Client: An aspartate stands out amid glycines and alanines in this site on a probable nicotinate-nucleotide adenylyltransferase from Actinomycetota. The binder is a nanobody.

The target sequence is: MSSAGGAAIGVLGSAFNPPHLGHLALAQEAAWQLGLEEVILVPTGNAPHKRIAEDPGREVRMEMTELAAADDDRFSVSALEVEREGPSYTYETLEALAEERADRELVFVMGADAAVGLESWRQPERVVELANIAVARRAGVSDAEVAATMRSLGCEGRATMLEMPQFGVSSSTVRERAGQGRPLRYLVPDAVAEMIEERGIYR

The starting nanobody is: EVKLVESGGGLVQPGGSLRLSCAASGSIFSDYDMGWYRQTPGKQRDLVADITIVGKTNYGDSVKGRFTISRDNTKNTVYLQMNSLKPEDTAVYYCYGFFELGEPYWGQGTQVTVSS

Co-folded model of the target and the binder:
């Protein structure tokens, strides 16, 4: 049974190490451009095949992500991957979210660099079966490269390139600044910055 | 398509040196954290070294002072210089890319064998 009257739901997976304003801007742009009812932020767990640099721990990343989403009713946070033991793949996450959301239409939000590599993922055909694709442009990756990959997966008509400003903020840059004691305001949400500073995360 | 391709592995005597390279094919990686991990049979992959986009490095305890990670973003390549090699360094070495928005990439691995 299709979801009655509901707009699609976005899914944005990341380590969120830490979450930063670039993540939130992307979630907002996806929601606005595609009319999404909600964007679910999905922090990565500690699966053996998904190593995370300078990792403060999955519970800490989950908590920071919850703080990042707290002031925006469009955003929610899923613990699906944080609570998963052993290997963890995006198609499994999308299956679980589809069930949790009564099979509402899903839009998977990803960067262009990841998108051109989608064919190498575990069960990439299942990913594109479960979700439409929204792609954030990245320097060095052309729209044509992304389109070619989407064609090879048979989902070109269900993939959208997002129109958004390029943000120069990355989690790695935030971690470097935190380790130096530099201010994080305007790079991450204020509540996240406060948590990092109070607990000495990334020092 | 995006791939990580390791090279430079091989057989080396204790005390010797090897330099591993990891080339990223495709149009990516200048803005992401990279790492090297190693695995012996029956064990999980262990961190050897990682390097952030700004060049900050981190090393596993057993390799500190002997191994050096570096990157050349113009060639989308990460290097691991391994000096003073010990039999305990014998393993398959994997290149790993940390992506903010998607699944990580692992290379196929290159064997390093340190044997007298």
């Amino acid at each position: 049974m299709s979801s009655a009257g509901g707009a699609a739901i976005g899914v944005l997976g990341s380590a969120f190490n830490p979450p930063h304003l670039g993540h939130l801007a992307l979630a907002q742009e996806a929601a606005w451009q595609l009319g999404l009812e909600e964007v679910i932020l999905v922090p990565t767990g500690n699966a053996p095949h998904k190593r995370i640099a300078e990792d403060p721990g999955r519970e800490v990343r989950m908590e920071m992500t919850e703080l990042a989403a707290a002031d925006d009713d469009r955003f929610s946070v899923s613990a699906l991957e944080v609570e998963r033991e052993g290997p963890s793949y995006t198609y499994e996450t999308l299956e679980a979210l589809a069930e949790e959301r009564a099979d509402r239409e899903l839009v998977f939000v990803m960067g262009a660099d990841a998108a051109v590599g989608l064919e190498s993922w575990r069960q990439p055909e299942r990913v594109v079966e479960l979700a439409n694709i929204a792609v954030a442009r990245r320097a060095g990756v052309s729209d044509a490269e992304v389109a070619a990959t989407m064609r090879s997966l048979g989902c070109e008509g269900r993939a959208t390139m997002l129109e958004m400003p390029q943000f120069g903020v990355s989690s790695s840059t935030v971690r470097e600044r935190a380790g130096q004691g530099r201010p994080l305001r305007y790079l991450v949400p204020d509540a996240v910055a406060e948590m990092i500073e109070e607990r000495g995360i990334y020092r | 398509e995006v791939k990580l391709v390791e090279s430079g592995g091989g057989l080396v005597q204790p005390g010797g040196s090897l330099r591993l390279s990891c080339a990223a094919s495709g149009s990516i990686f200048s803005d992401y954290d990279m790492g090297w991990y190693r695995q012996t049979p029956g064990k999980q992959r262990d961190l050897v070294a990682d390097i952030t986009i700004v060049g900050k490095t981190n090393y596993g305890d057993s390799v500190k002072g002997r191994f050096t990670i570096s990157r050349d973003n113009t060639k989308n390549t990460v290097y691991l210089q391994m000096n003073s090699l010990k039999p305990e360094d014998t393993a398959v070495y994997y290149c790993y890319g940390f992506f903010e928005l998607g699944e990580p990439y692992w290379g196929q691995g290159t064997q390093v064998t340190v044997s007298s």

Consultant: That aspartate is the target's D113. The structures here are modelled, so every effect on binding is a prediction too. Numbering is sequential along each chain, not by an antibody scheme. Mutated positions are the binder's, and the residues they touch are the target's.

Client: Take D to T at position 33, V to L at 54 and F to K at 98. D33 bonds to S172 and R175, V54 rests on E176, and F98 grazes R51 and I52. True or false: this costs binding.

Consultant: True, a large loss is predicted, with no reliable pose. Losing the R175 salt bridge may contribute.

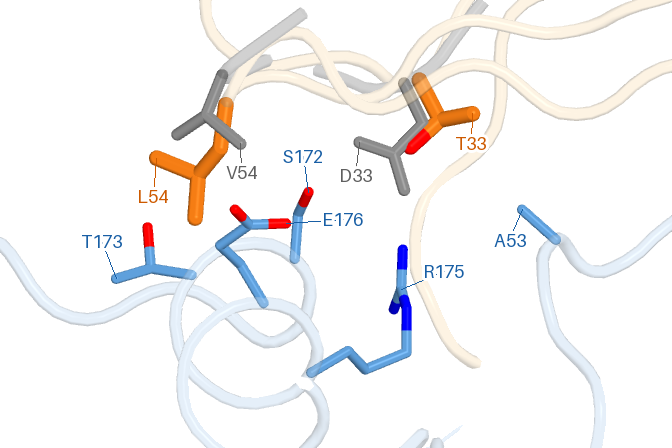
D to T at 33 and V to L at 54 near S172, R175 and E176, overlaid on the earlier pose (old side chains gray, new orange, target blue). Dashes in these pictures mark polar contacts in a single prediction; the discussion ignores those that don't recur across predictions.

Client: Next, S to G at position 27, K to R at 56 and E to I at 103. S27 bonds to G140's backbone, K56 pairs with E54, and E103 contacts K50, T90 and W121. Better, worse or the same?

Consultant: Far worse in prediction, with placement uncertain. Isoleucine cannot reproduce glutamate's salt bridge to K50, one possible cause.

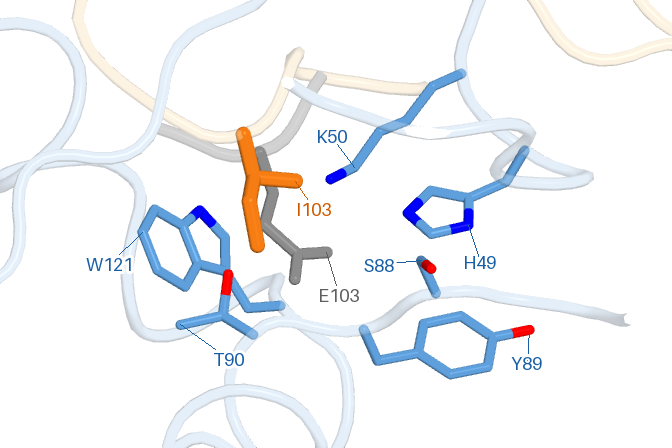
E to I at 103, near K50, T90 and W121.

Client: How would D to E at position 33, K to N at 56 and E to S at 103 change engagement? The originals form salt bridges with R175, E54 and K50, respectively.

Consultant: Predicted engagement weakens greatly, and no pose is trustworthy. Neutralizing some charges and lengthening another side chain could disturb all those pairings.

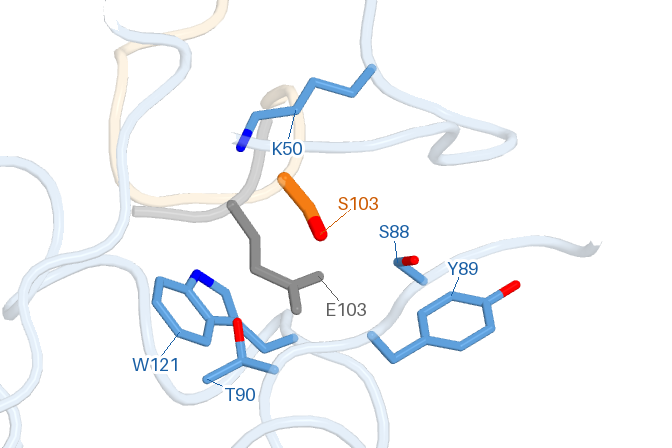
E to S at 103, near K50, T90 and W121.

Client: Evaluate S to R at position 27, D to E at 50 and Y to H at 96. S27 bonds to G140, D50 brushes A53, and Y96 lies against K50 and R51.

Consultant: No discernible effect on predicted affinity. R27 pairs with E145, and E50 reaches A53 and E54's backbone, while H96 still touches R51 but loses its backbone bond. Gains may offset losses, and the starting design stays.

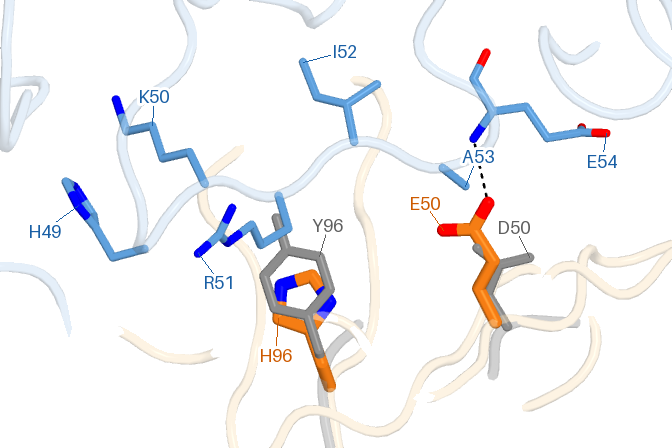
Y to H at 96 and D to E at 50, near R51, A53 and E54.

Client: Which way does affinity move with D to Y at position 50, F to W at 98 and E to M at 103? D50 and F98 touch lightly, while E103 bonds to K50 and T90.

Consultant: Sharply downward in the model, without a dependable pose. Bulkier rings or the missing carboxylate at 103 could be responsible.

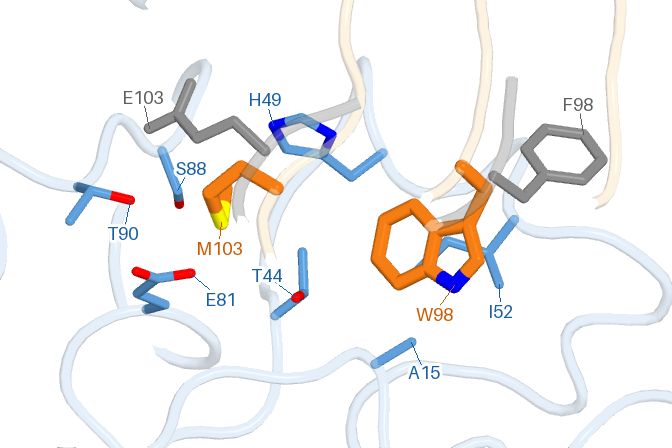
E to M at 103 and F to W at 98, near H49, I52 and T90.

Client: Try D to I at position 33, F to R at 98 and L to M at 101. D33 holds R175, F98 skims R51, and L101 nestles among L12, L26, M110 and G111. True or false: binding suffers.

Consultant: True, predicted binding falls heavily, and the arrangement is unresolved. Arginine near R51 might be repelled, but nothing isolates that.

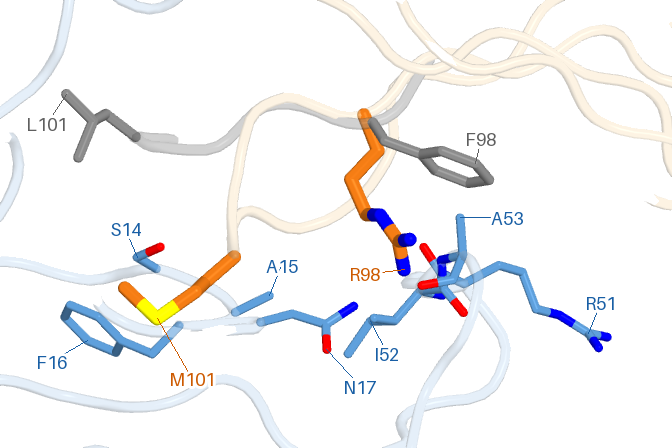
L to M at 101 and F to R at 98 near S14, R51 and I52, overlaid on the earlier pose.

Client: Is Y to F at position 32, V to I at 54 and F to K at 98 better, worse or the same? Y32 grazes D113, V54 meets E176, and F98 brushes R51.

Consultant: Far worse, by prediction, with no credible docking. The other mutations are conservative, so suspicion falls on another positive charge near R51.

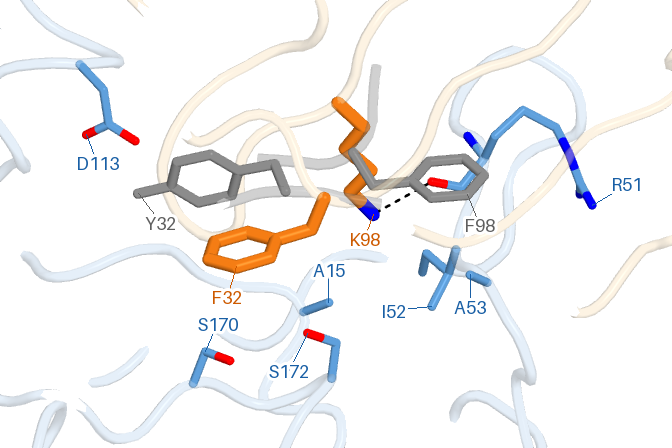
F to K at 98 and Y to F at 32, near R51, I52 and D113.

Client: How would S to T at position 27, I to S at 28 and G to K at 102 affect engagement? S27 bonds to G140, I28 leans on D113, and G102 skims G13, A114 and W121.

Consultant: Modelled engagement is much weaker, and the pose is doubtful. Lysine may not fit where glycine sits.

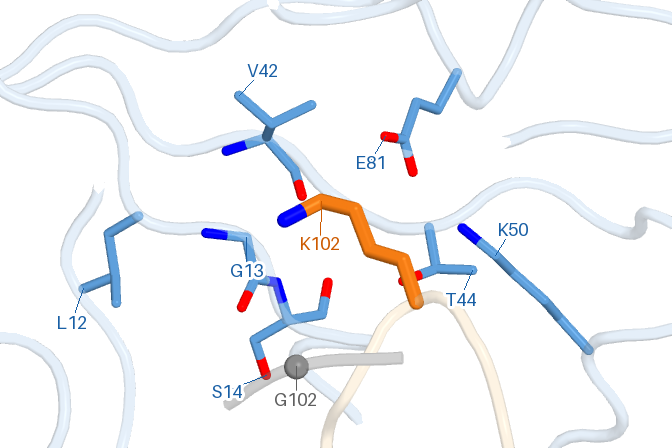
G to K at 102 near G13, S14 and T44, overlaid on the earlier pose.

Client: Evaluate P to Y at position 104 alone. The proline rests against K50.

Consultant: Predicted affinity decreases greatly, with no convincing placement. Proline restricts the backbone, so it may brace the binder's CDR3 loop, or tyrosine may be too large.

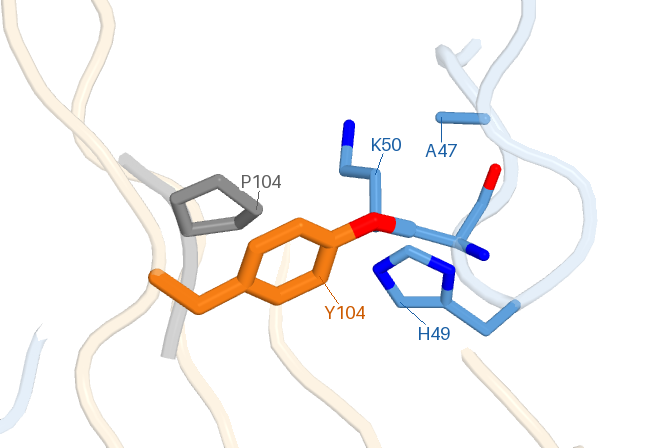
P to Y at 104, near A47, H49 and K50.

Client: Where does affinity go with Y to E at position 96, L to H at 101 and Y to R at 105? Y96 contacts K50 and R51, L101 lies by M110 and G111, and Y105 bonds to G117.

Consultant: Steeply downward, as computed. With no reliable pose, contacts cannot explain the drop.

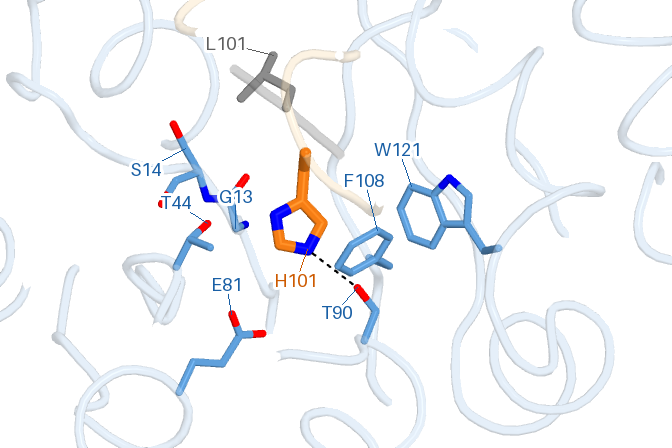
L to H at 101, near G13, S14 and W121.

Client: Consider I to D at position 53, F to H at 99 and L to E at 101. I53 touches S172, F99 grazes D113, and L101 sits among L12, L26, M110 and G111. True or false: this costs binding.

Consultant: False, a large gain is predicted, making this the best design so far. D53 hydrogen-bonds to S172, H99 bonds to D113 and presses on A114, and E101 bonds to G111's backbone. Polar partners plausibly suit this site, although E101 nears the like-charged D113 and the binder's D33 loses its R175 salt bridge.

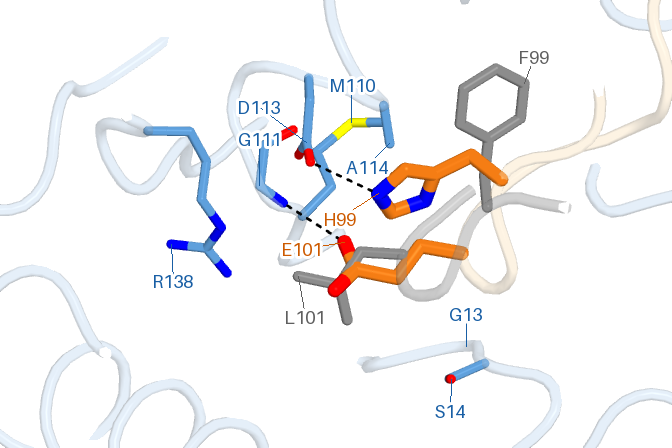
L to E at 101 and F to H at 99, near G111, D113 and A114.

Client: On that design, is I to R at position 28, V to K at 54 and E to Y at 103 better, worse or the same? I28 touches D113 and V116, and V54 touches S172. E103 now lies against Y89 and W121, bonding to the T90 and R122 backbones.

Consultant: Far worse in prediction, with no settled pose. Tyrosine may be unable to replace those backbone bonds, though the added positive charges could also matter.

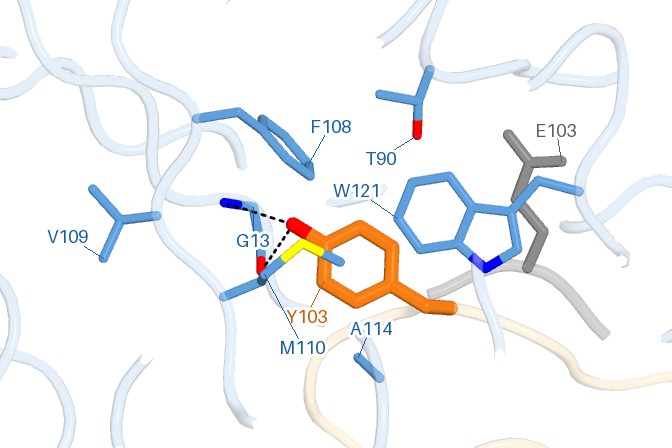
E to Y at 103, near T90, A114 and W121.

Client: How would reverting E to L at position 101 alone change engagement? E101 bonds to G111, close to D113.

Consultant: Predicted engagement weakens greatly. Leucine only brushes the pocket, including L12, H23, G111 and R138, and the binder's H99 loses contact with A114. So glutamate itself matters here, perhaps because a carboxylate suits the backbone groups and nearby R138, although no salt bridge appears.

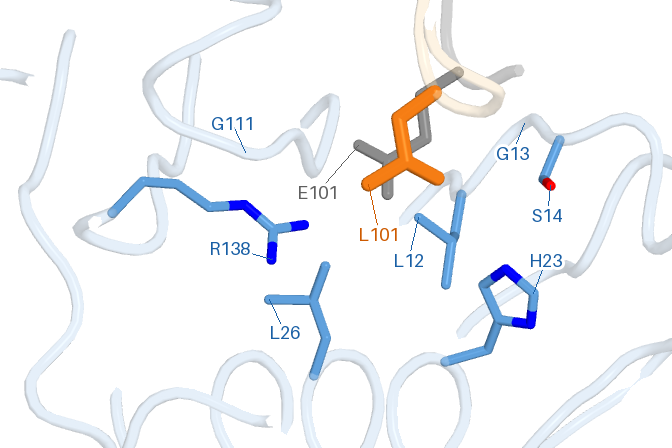
E to L at 101, near H23, G111 and R138.

Client: Evaluate D to N at position 31, T to Q at 52 and Y to G at 105. D31 sits against the like-charged D113, T52 skims A53 and R175, and Y105 rests on S120.

Consultant: Predicted affinity increases, and this becomes the best design so far. N31 hydrogen-bonds to D113, Q52 bonds to E54 and R175, and G105 only grazes S120. Relieved repulsion and glutamine's longer reach may both help, but their shares are unknown.

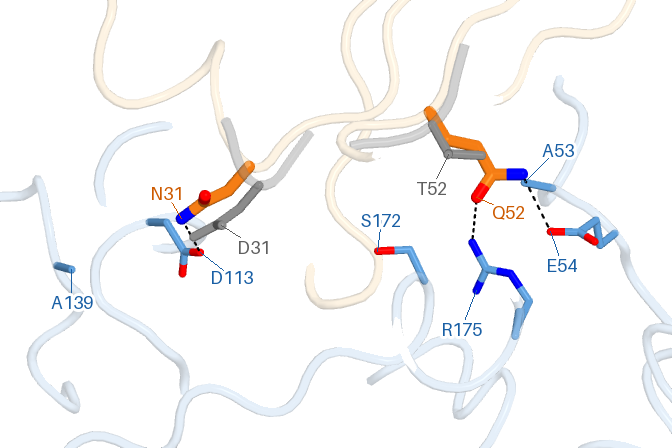
T to Q at 52 and D to N at 31, near E54, D113 and R175.

Client: Which way does affinity move with N to G at position 31, V to L at 54 and E to L at 101? N31 bonds to D113, V54 touches S172, and E101 bonds to G111.

Consultant: Far downward in the model. G31 has no lasting contact, L54 touches S172 and T173, and L101 lies against S14 and A114. The added packing apparently cannot repay the lost hydrogen bonds.

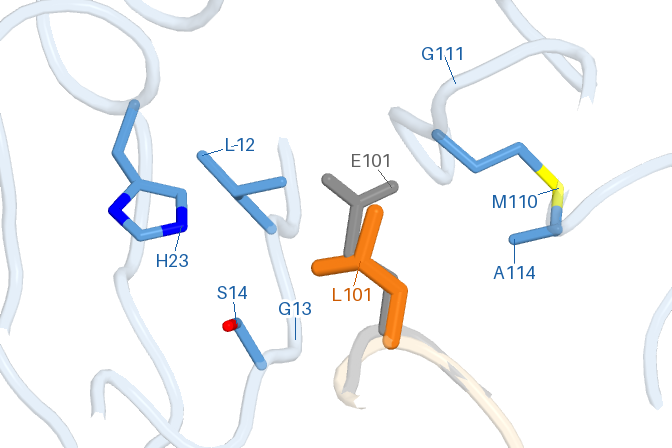
E to L at 101, near S14, G111 and A114.

Client: Now F to Y at position 98 alone, where phenylalanine currently has no consistent contact. True or false: binding is lost.

Consultant: False, predicted binding improves, giving a new best design so far. Y98 settles against H49, as do the binder's Y96 and P104, while some contacts with K50 and R51 disappear. The hydroxyl may help seat the ring by this polar loop, though it shows no hydrogen bond.

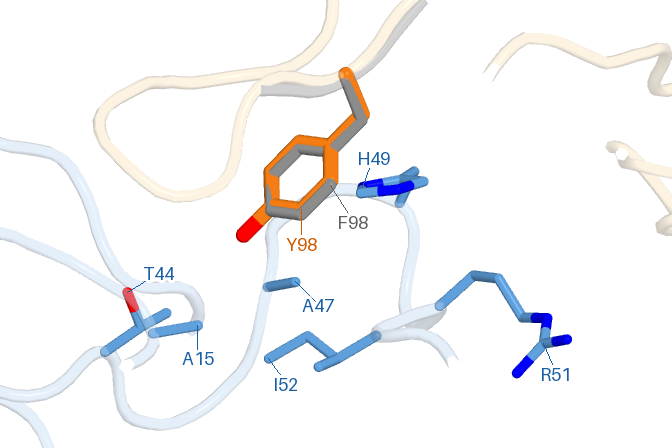
F to Y at 98, near H49, R51 and I52.

Client: Is E to N at position 101, E to Y at 103 and P to Y at 104 better, worse or the same? E101 bonds to G111, E103 bonds to T90 and R122, and P104 touches P48 and H49.

Consultant: Far worse, by prediction. N101 touches A114, Y103 touches S120 and W121, and Y104 keeps only P48. The glutamates' bonds to the target backbone are gone, a likely cause.

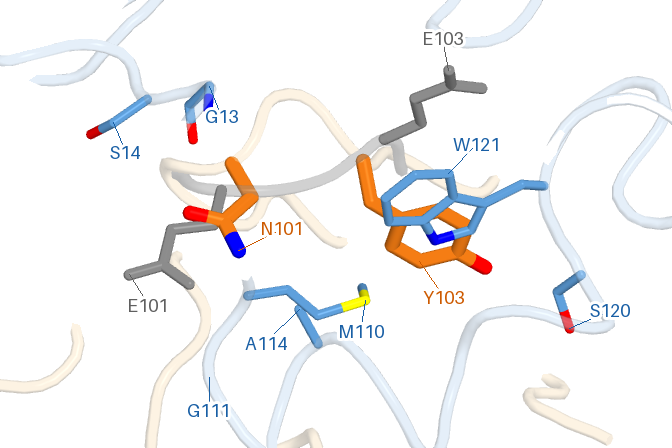
E to N at 101 and E to Y at 103, near G111, A114 and W121.

Client: How would D to T at position 33, Y to Q at 98 and E to Q at 103 change engagement? D33 now only grazes A53, Y98 rests on H49, and E103 bonds to T90 and R122.

Consultant: Modelled engagement weakens greatly. T33 has no stable contact, Q98 just brushes K50 and R51, and Q103 keeps W121 and R122 but loses T90 and Y89. Losing both the ring and the carboxylate probably loosens the loop.

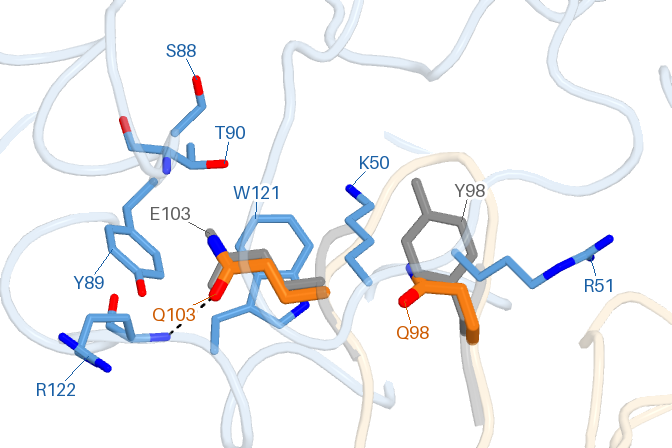
E to Q at 103 and Y to Q at 98, near K50, T90 and R122.

Client: Which design is best overall?

Consultant: The mutant carrying N31, Q52, D53, Y98, H99, E101 and G105. It is predicted to bind far better than the start, with a confidently modelled interface.

Its sequence is: EVKLVESGGGLVQPGGSLRLSCAASGSIFSNYDMGWYRQTPGKQRDLVADIQDVGKTNYGDSVKGRFTISRDNTKNTVYLQMNSLKPEDTAVYYCYGYHEEGEPGWGQGTQVTVSS

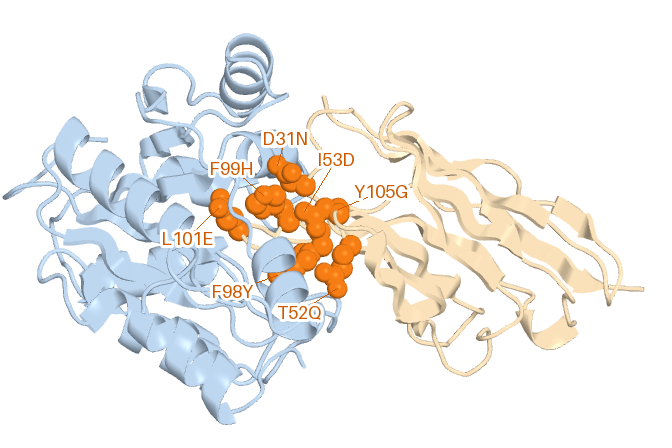
The final complex, target pale blue and binder pale orange, with side chains that differ from the start as orange spheres.

Client: What does this target want from a binder?

Consultant: The predictions favor acidic side chains on CDR3 that reach backbone groups and polar residues. The binder's E101 bonds to G111 and clearly beats leucine. Its E103 bonds to T90 and R122, and every replacement fares badly, though always alongside other mutations. Its E100, never varied, bonds to S14, H23 and S171.

The target's H49 appears to want rings against it, with tyrosine preferred to phenylalanine at binder position 98 and proline to tyrosine at 104. Hydrogen-bond donors at 31 and 99 suit D113, while the binder's Q52 reaches E54 and R175 and its D53 reaches S172, though these gains come in groups.

The predictions argue against leucine at 101 and tyrosine at 104 and, less certainly, against positive charge at 98, bulk at 102 and losing the carboxylate at 103.